Designing a Minibinder for a Helical Surface of Succinate Dehydrogenase

A surface that mixes hydrocarbon with charge poses a double problem: a binder must cover the nonpolar side chains without stranding polar groups away from water. The target here, a sequence from Rhodobacterales succinate dehydrogenase, presents such a surface, with leucine, valine and phenylalanine lying among threonine, lysine and glutamate.

Target sequence: MLRALAIGLTAVSLSGCVTDGIVQDTSREAAKRVVTPIVVDKFPGGNTEAYSNCIIDNATTDEIFSLAKAAVTGVDQSTVNTVVTISTRGDTLKCFLKAELGSVTG

Starting binder sequence: NDSEDDEEAKELFDKLFDIAKDFSEELAKFIEENGDDDDEAIDMIARFIKYIKAFIKALPKRLGKKTIEKLIEVLA

Predicted structure:
């Protein structure tokens, strides 16, 4: 218990950027678990995994945490809204195009 | 390494970039004008994906993997 608290505090102190990276990486995996079923349901003609990655890669940090929270609290309309917001960004659409080109080479 | 392959890659890049840019601008305009109509925004994205798939299907078969990989890198 005390060692776990010390490791947590040390990790935050020693590696502010690394701690943010680790928390964001874990949150990205949870967010991806939330986004993937939405993509399957809403974008049936696409490369689901690549589209999920495109959405996650173009999400802001706040959006990632919102999506990750939905993995615990459940998907609702605000979750779908967040996915749509990210998906309508120009960089996300270019990422979808890139994903389709990659599937031809794959 | 032929100049014809390089010119073909540039032409394809310009078309793909224009397609992505045009749809991005139309989606942003639609969202601005219609607010949070998630269902219609999803439908527009799905139509964009269908258009990309059709465009890629129509690409000349002689375009090699290297040319397509180059296009993917430039789009990044």
């Amino acid at each position: 218990m005390l060692r776990a608290l010390a490791i947590g505090l040390t990790a935050v102190s020693l590696s502010g950027c690394v701690t943010d990276g680790i928390v964001q990486d874990t949150s990205r995996e949870a967010a991806k678990r939330v986004v993937t079923p939405i993509v399957v349901d809403k974008f049936p003609g696409g490369n689901t995994e690549a589209y999920s990655n495109c959405i996650i890669d173009n999400a802001t940090t706040d959006e990632i945490f919102s999506l990750a929270k939905a993995a615990v609290t459940g998907v609702d309309q605000s979750t779908v809204n967040t996915v749509v917001t990210i998906s309508t960004r120009g960089d996300t659409l270019k990422c979808f195009l890139k994903a389709e080109l990659g599937s031809v080479t794959g | 390494n032929d100049s014809e392959d390089d010119e073909e890659a540039k032409e394809l890049f310009d078309k793909l970039f224009d397609i992505a840019k045009d749809f991005s601008e139309e989606l942003a305009k639609f969202i601005e004008e219609n607010g949070d109509d998630d269902d219609e925004a999803i439908d527009m994205i799905a139509r964009f994906i269908k258009y990309i798939k059709a465009f890629i299907k129509a690409l000349p078969k002689r375009l090699g993997k290297k040319t397509i990989e180059k296009l993917i890198e430039v789009l990044a």

The binder has 76 residues and three helices. Helix 1 meets target K94, L97 and L101. Helix 2 runs from target N81 and V84, past the loop containing F43, to E100 and V104. Helix 3 lies against the target between L97 and T105. All structures and changes in binding described here come from computation, not measurement. Each trial makes one or more substitutions in the incumbent, the best design so far, and is judged against it.

Trial 1. The substitution A41→V, in helix 2, is predicted to destabilize the complex. The alanine only grazes target V84, and the valine variant yields no reliable model of the complex, so its contacts cannot be compared. Valine branches at its β-carbon, close to the backbone, and may fit this helical position poorly. The starting design remains the incumbent.

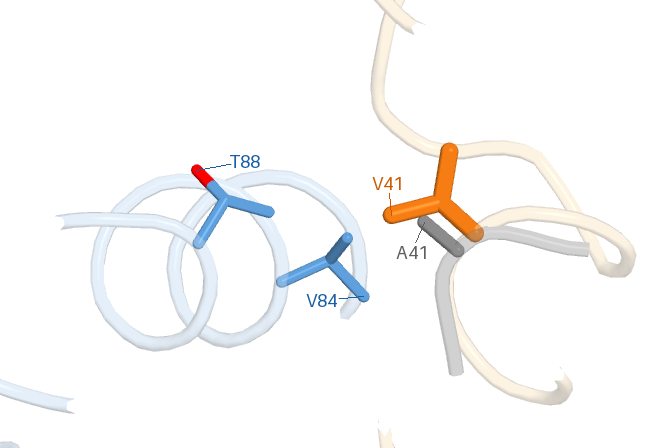
A41→V beside target V84 and T88, with the old side chain in gray, the new one in orange and target residues in blue. In every panel, a dashed line is a polar contact in that particular model; the text counts only contacts that most of the models share.

Trial 2. With A41→L at the same position, the binder is predicted to bind more tightly. Leucine rests against target V84 and T88, probably because its longer side chain reaches methyl groups that alanine leaves uncovered. Elsewhere, binder D36 gains a hydrogen bond to target N81, while binder I42 loses contact with target F43. This variant becomes the incumbent.

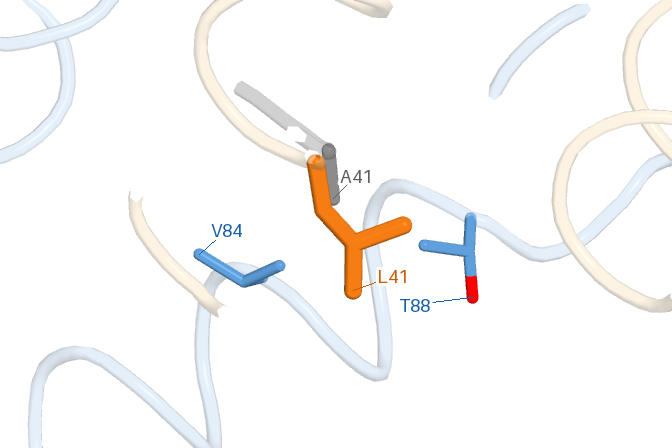
A41→L with target V84 and T88.

Trial 3. K53→R, in helix 2, is expected to enhance affinity. Like lysine, arginine forms a salt bridge with target E100 and a hydrogen bond to the backbone of target G45, so its own contacts do not explain the gain. However, binder I42 regains target F43, and binder A46 and I49 now meet target P44. The broader guanidinium group may let the helix settle closer to this target loop. R53 is carried forward.

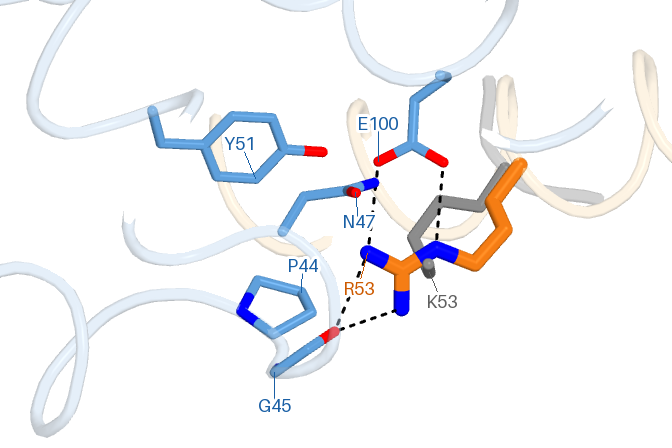
K53→R among target P44, G45, N47, Y51 and E100.

Trial 4. The combination L16→S/F23→W/D36→Y/I45→E is predicted to bind far more weakly. In the incumbent, L16 and F23 of helix 1 cover target L93, L97 and L101, loop residue D36 hydrogen-bonds to target N81, and I45 of helix 2 meets target F43 and S87. The variant cannot be placed reliably. Putting serine and a charged glutamate against nonpolar groups is a plausible cause, but no single substitution can be blamed. All are discarded.

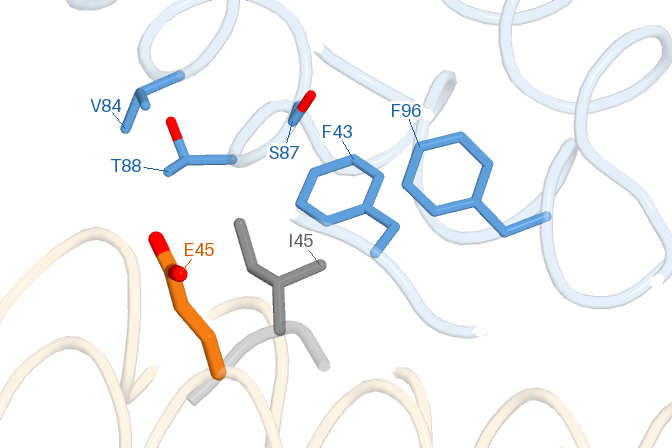
I45→E, with the variant laid onto the earlier design's pose, near target F43, V84, S87, T88 and F96.

Trial 5. For I68→H, in helix 3, the predicted effect is strongly negative. Isoleucine lies against target L101 and T105. Histidine keeps the T105 contact and hydrogen-bonds to the backbone of target G102, but leaves L101, and binder I42 loses target F43. The new hydrogen bond apparently cannot repay the lost nonpolar contact and the cost of removing water from a polar ring. I68 stays.

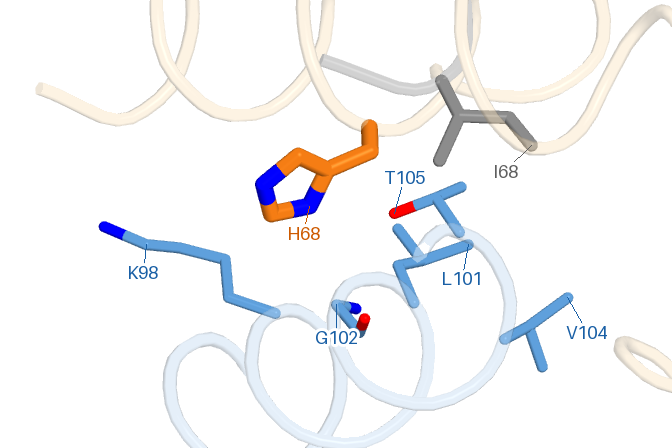
I68→H with target L101, G102 and T105.

Trial 6. F23→Y/D36→Y/A46→E/I68→Q is expected to reduce affinity. Y23 preserves the helix 1 contact with target L93, but loop residue 36 exchanges its hydrogen bond to target N81 for a glancing contact with T85. In helix 2, E46 only brushes target P44, where alanine sat snugly, and binder I49 and K50 also lose that proline. In helix 3, Q68 merely skims target V104 and T105. Several parts of the interface seem to loosen together, and the incumbent stands.

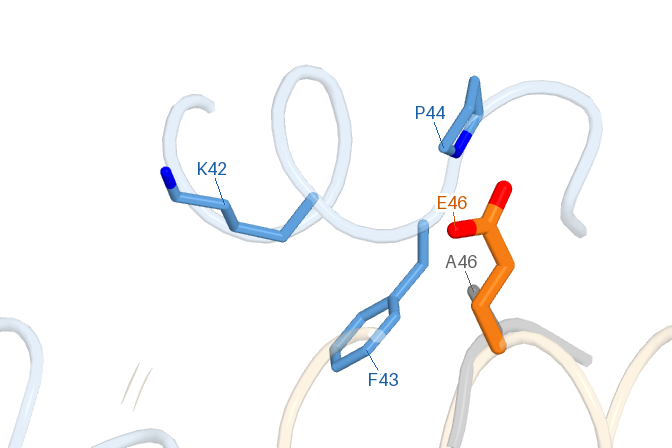
A46→E beside target K42, F43 and P44.

Trial 7. A binder carrying L41→K/F48→Y, both in helix 2, is predicted to bind worse. Each position keeps its partner, target V84 for residue 41 and target L93 for residue 48, although binder F23 loses L93 and the contacts around target T88 are reshuffled. Both substitutions bring a polar group toward hydrocarbon, which may carry a desolvation cost. Neither is kept.

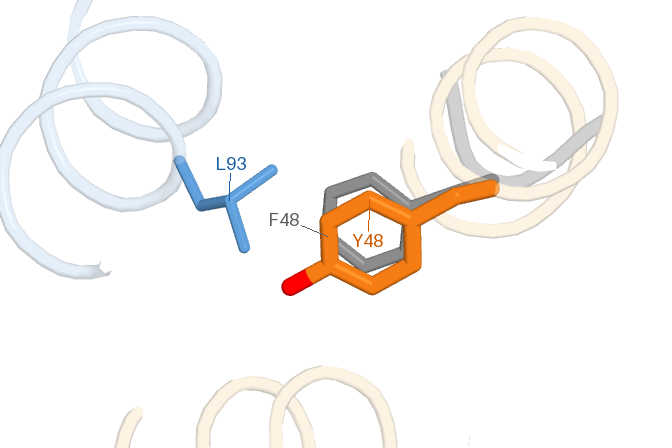
F48→Y next to target L93.

Trial 8. L16→F, in helix 1, is predicted to destabilize the complex severely. Leucine fits against target L97 and L101, whereas the phenylalanine variant has no dependable bound arrangement. Since both side chains are hydrophobic, the likely difficulty is shape: a rigid ring may not fit the space that leucine fills. L16 is retained.

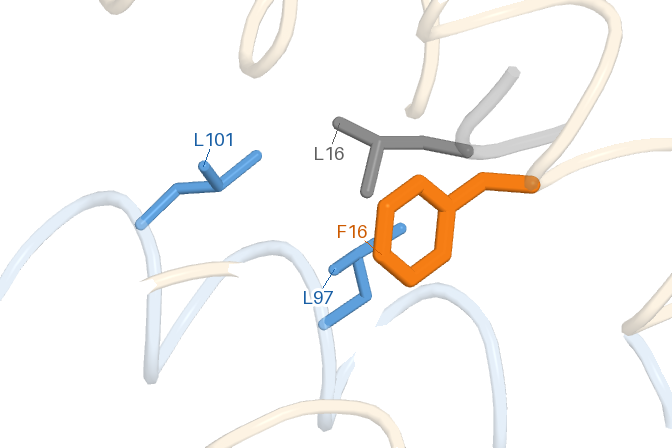
L16→F with target L97 and L101.

Trial 9. The predicted effect of F23→M/L27→H/D38→H/A76→Y is negative. In helix 1, M23 still meets target L93, while residue 27 shifts from target T88 to T85. In helix 2, residue 38 gives up hydrogen bonds to target Q77 and N81, along with its V84 contact, and leans on target V80. The terminal residue 76 makes little contact in either form. Changes around target V84 and T88 may be responsible, though the effects cannot be separated. The incumbent is unchanged.

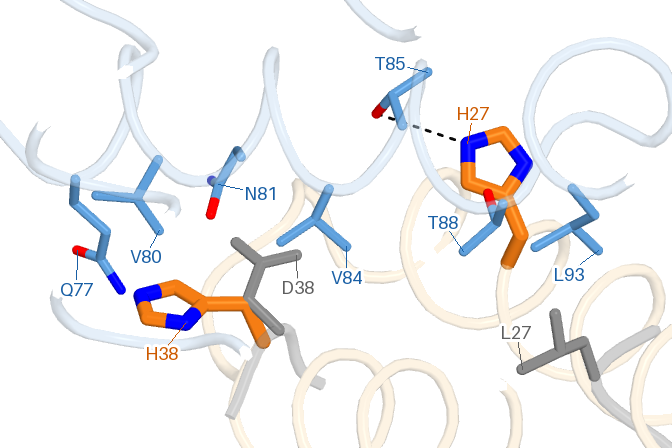
D38→H and L27→H near target Q77, V80, N81, V84, T85 and T88.

Trial 10. With A46→L, in helix 2, the binder is predicted to bind more weakly. Alanine sits against target P44, but leucine engages F43 instead. Binder I42 then loses target F43, and binder I49 and K50 lose target P44. Those proline contacts also vanish in trial 6, with glutamate at this position, suggesting that a larger side chain holds the helix away from the target loop. A46 stays.

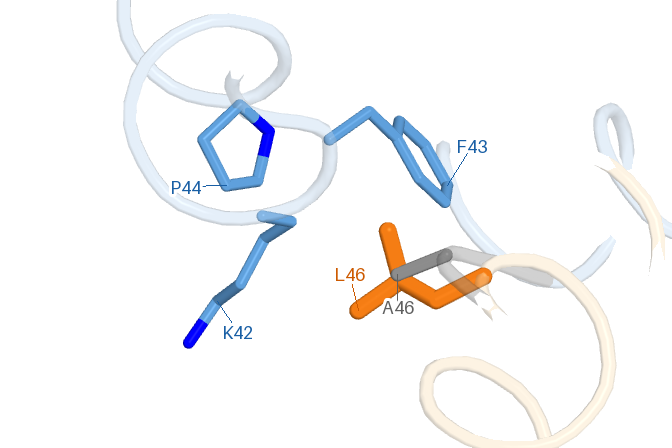
A46→L beside target K42, F43 and P44.

Trial 11. F13→V/D36→M/D38→V/L75→I is predicted to stabilize the complex. Both aspartates surrender their hydrogen bonds, but M36 in the loop now covers target V84 and T85, and V38 in helix 2 stays against target N81 and V84. In helix 3, I75 adds target L101 to the existing K98 contact. Residue 13, in helix 1, has no persistent target contact before or after. Replacing carboxylates near a nonpolar patch may help, but the credit belongs to the whole set, which is carried forward.

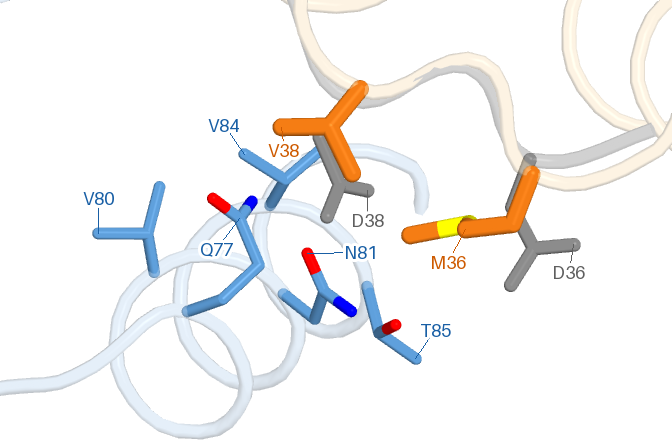
D38→V and D36→M with target Q77, V80, N81, V84 and T85.

Trial 12. A20→V, in helix 1, leaves predicted binding essentially unchanged. Alanine and valine both touch target L93 and K94, so the added methyl groups find no new partner. The incumbent keeps A20.

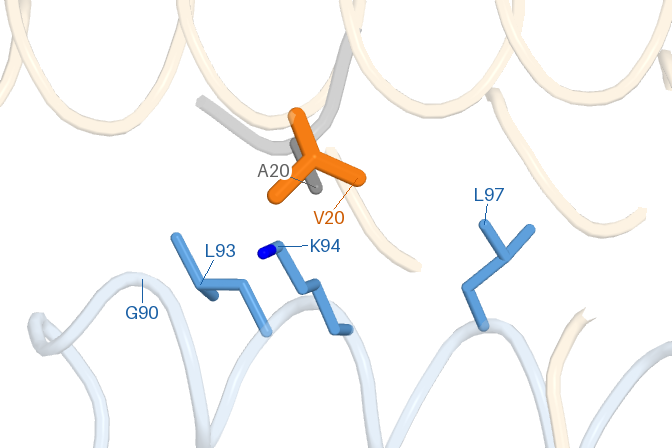
A20→V among target G90, L93, K94 and L97.

Trial 13. For F17→L, also in helix 1, the predicted effect is neutral. Leucine keeps target K94 and trades K98 for L97. Binder I31, I68 and I72 gain contacts, while binder A20 and M36 lose some. The gains and losses appear to cancel, and F17 remains.

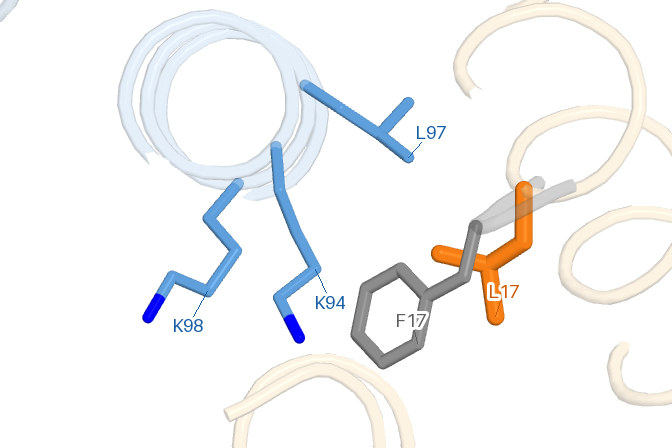
F17→L with target K94, L97 and K98.

Trial 14. The pair E7→A/P60→Q is expected to enhance affinity. Residue 7, in helix 1, has no lasting contact with the target in either form. Neither does P60 in helix 2, but glutamine there lies against target V104 and hydrogen-bonds to its backbone. Binder I56 also gains target L97. Removing proline may regularize the helix as well, although a contribution from A7 cannot be excluded. Both substitutions enter the incumbent.

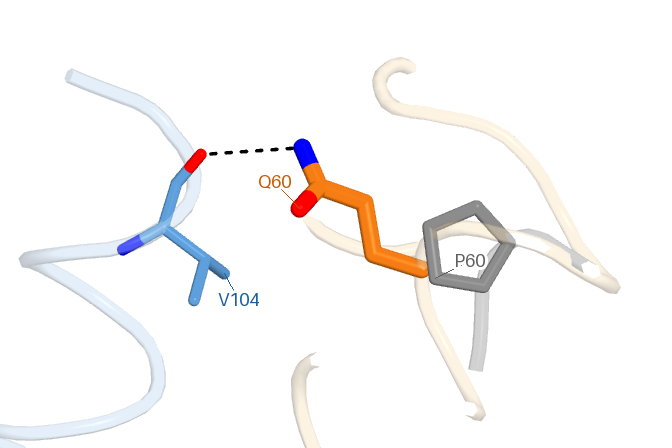
P60→Q beside target V104.

Trial 15. With I42→V, in helix 2, the binder is predicted to bind about as well as before. The shorter side chain keeps target K42 and F43 but no longer reaches V84. Binder V38 also loses target V84 and binder L16 loses target L101, while binder M36 gains target N81. The position seems to tolerate one carbon fewer, but without an advantage I42 is retained.

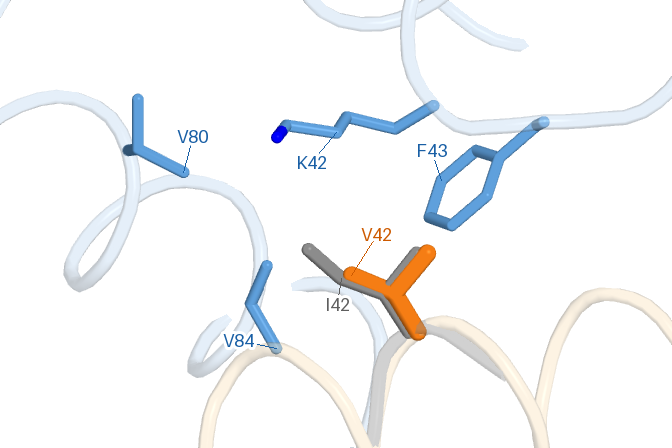
I42→V near target K42, F43, V80 and V84.

Trial 16. R53→V/K57→R/K65→R/I68→L is predicted to bind worse. In helix 2, V53 still touches target E100 but can form neither the salt bridge nor the hydrogen bond to target G45, and residue 57 remains at the fringe of target V104. In helix 3, residues 65 and 68 both lose target T105, including the hydrogen bond from lysine to its backbone. A new salt bridge between binder D39 and target K42 apparently does not offset these losses. The set is discarded.

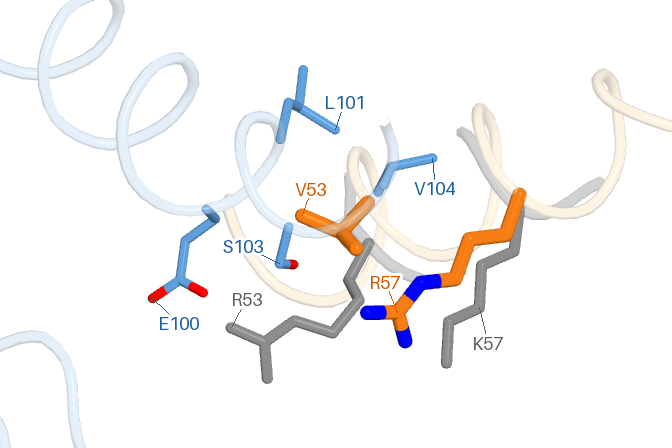
R53→V and K57→R, with the old binder laid onto the new pose, near target E100, L101, S103 and V104.

Trial 17. A20→V, now made in an incumbent containing A7 and Q60, is predicted to bind more tightly. This time the helix 1 valine reaches target L97 as well as L93 and K94. Binder F17 also gains L97, although binder I56 loses it and binder M36 loses target V84. The contrast with trial 12 suggests that a small shift in seating can decide whether added bulk finds a partner. V20 is kept.

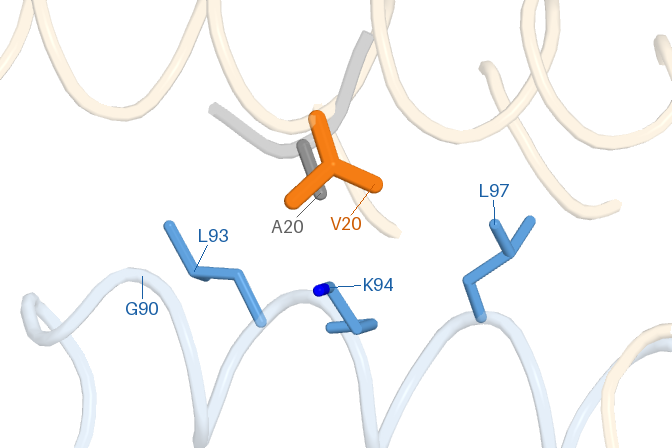
A20→V with target G90, L93, K94 and L97.

The best design overall carries E7→A/F13→V/A20→V/D36→M/D38→V/A41→L/K53→R/P60→Q/L75→I. It is predicted to bind far better than the starting design, and its interface is modelled with confidence.

Final binder sequence: NDSEDDAEAKELVDKLFDIVKDFSEELAKFIEENGMDVDELIDMIARFIKYIRAFIKALQKRLGKKTIEKLIEVIA

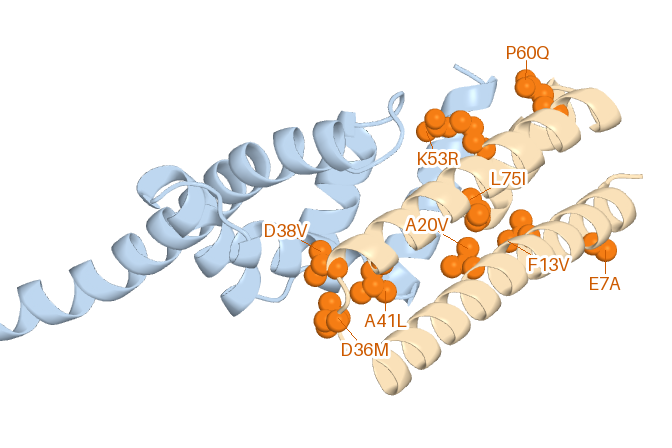
The whole final complex, with the target in pale blue, the binder in pale orange and side chains that differ from the start as orange spheres.

For this target, the predictions favor a broad nonpolar face with closely matched side chains. Binder L16, F17, V20, F23, F48, I52, I56, I72 and I75 cover the target ridge of L93, L97 and L101. Binder L27, M36, V38, L41 and I42 supply aliphatic groups around target V84, T85 and T88. At the target's F43 and P44, the preferred arrangement is isoleucine at binder positions 45 and 49, with a small alanine at 46. Polar residues are favored where they have defined partners, with binder R53 engaging target E100 and the G45 backbone, and binder Q60 the V104 backbone.

The predictions disfavor an aromatic ring at binder position 16, valine at 41, added bulk at 46 and histidine at 68. Less certainly, because the evidence comes from combined substitutions, they also disfavor charge at 41 or 45 and the loss of the basic side chain at 53.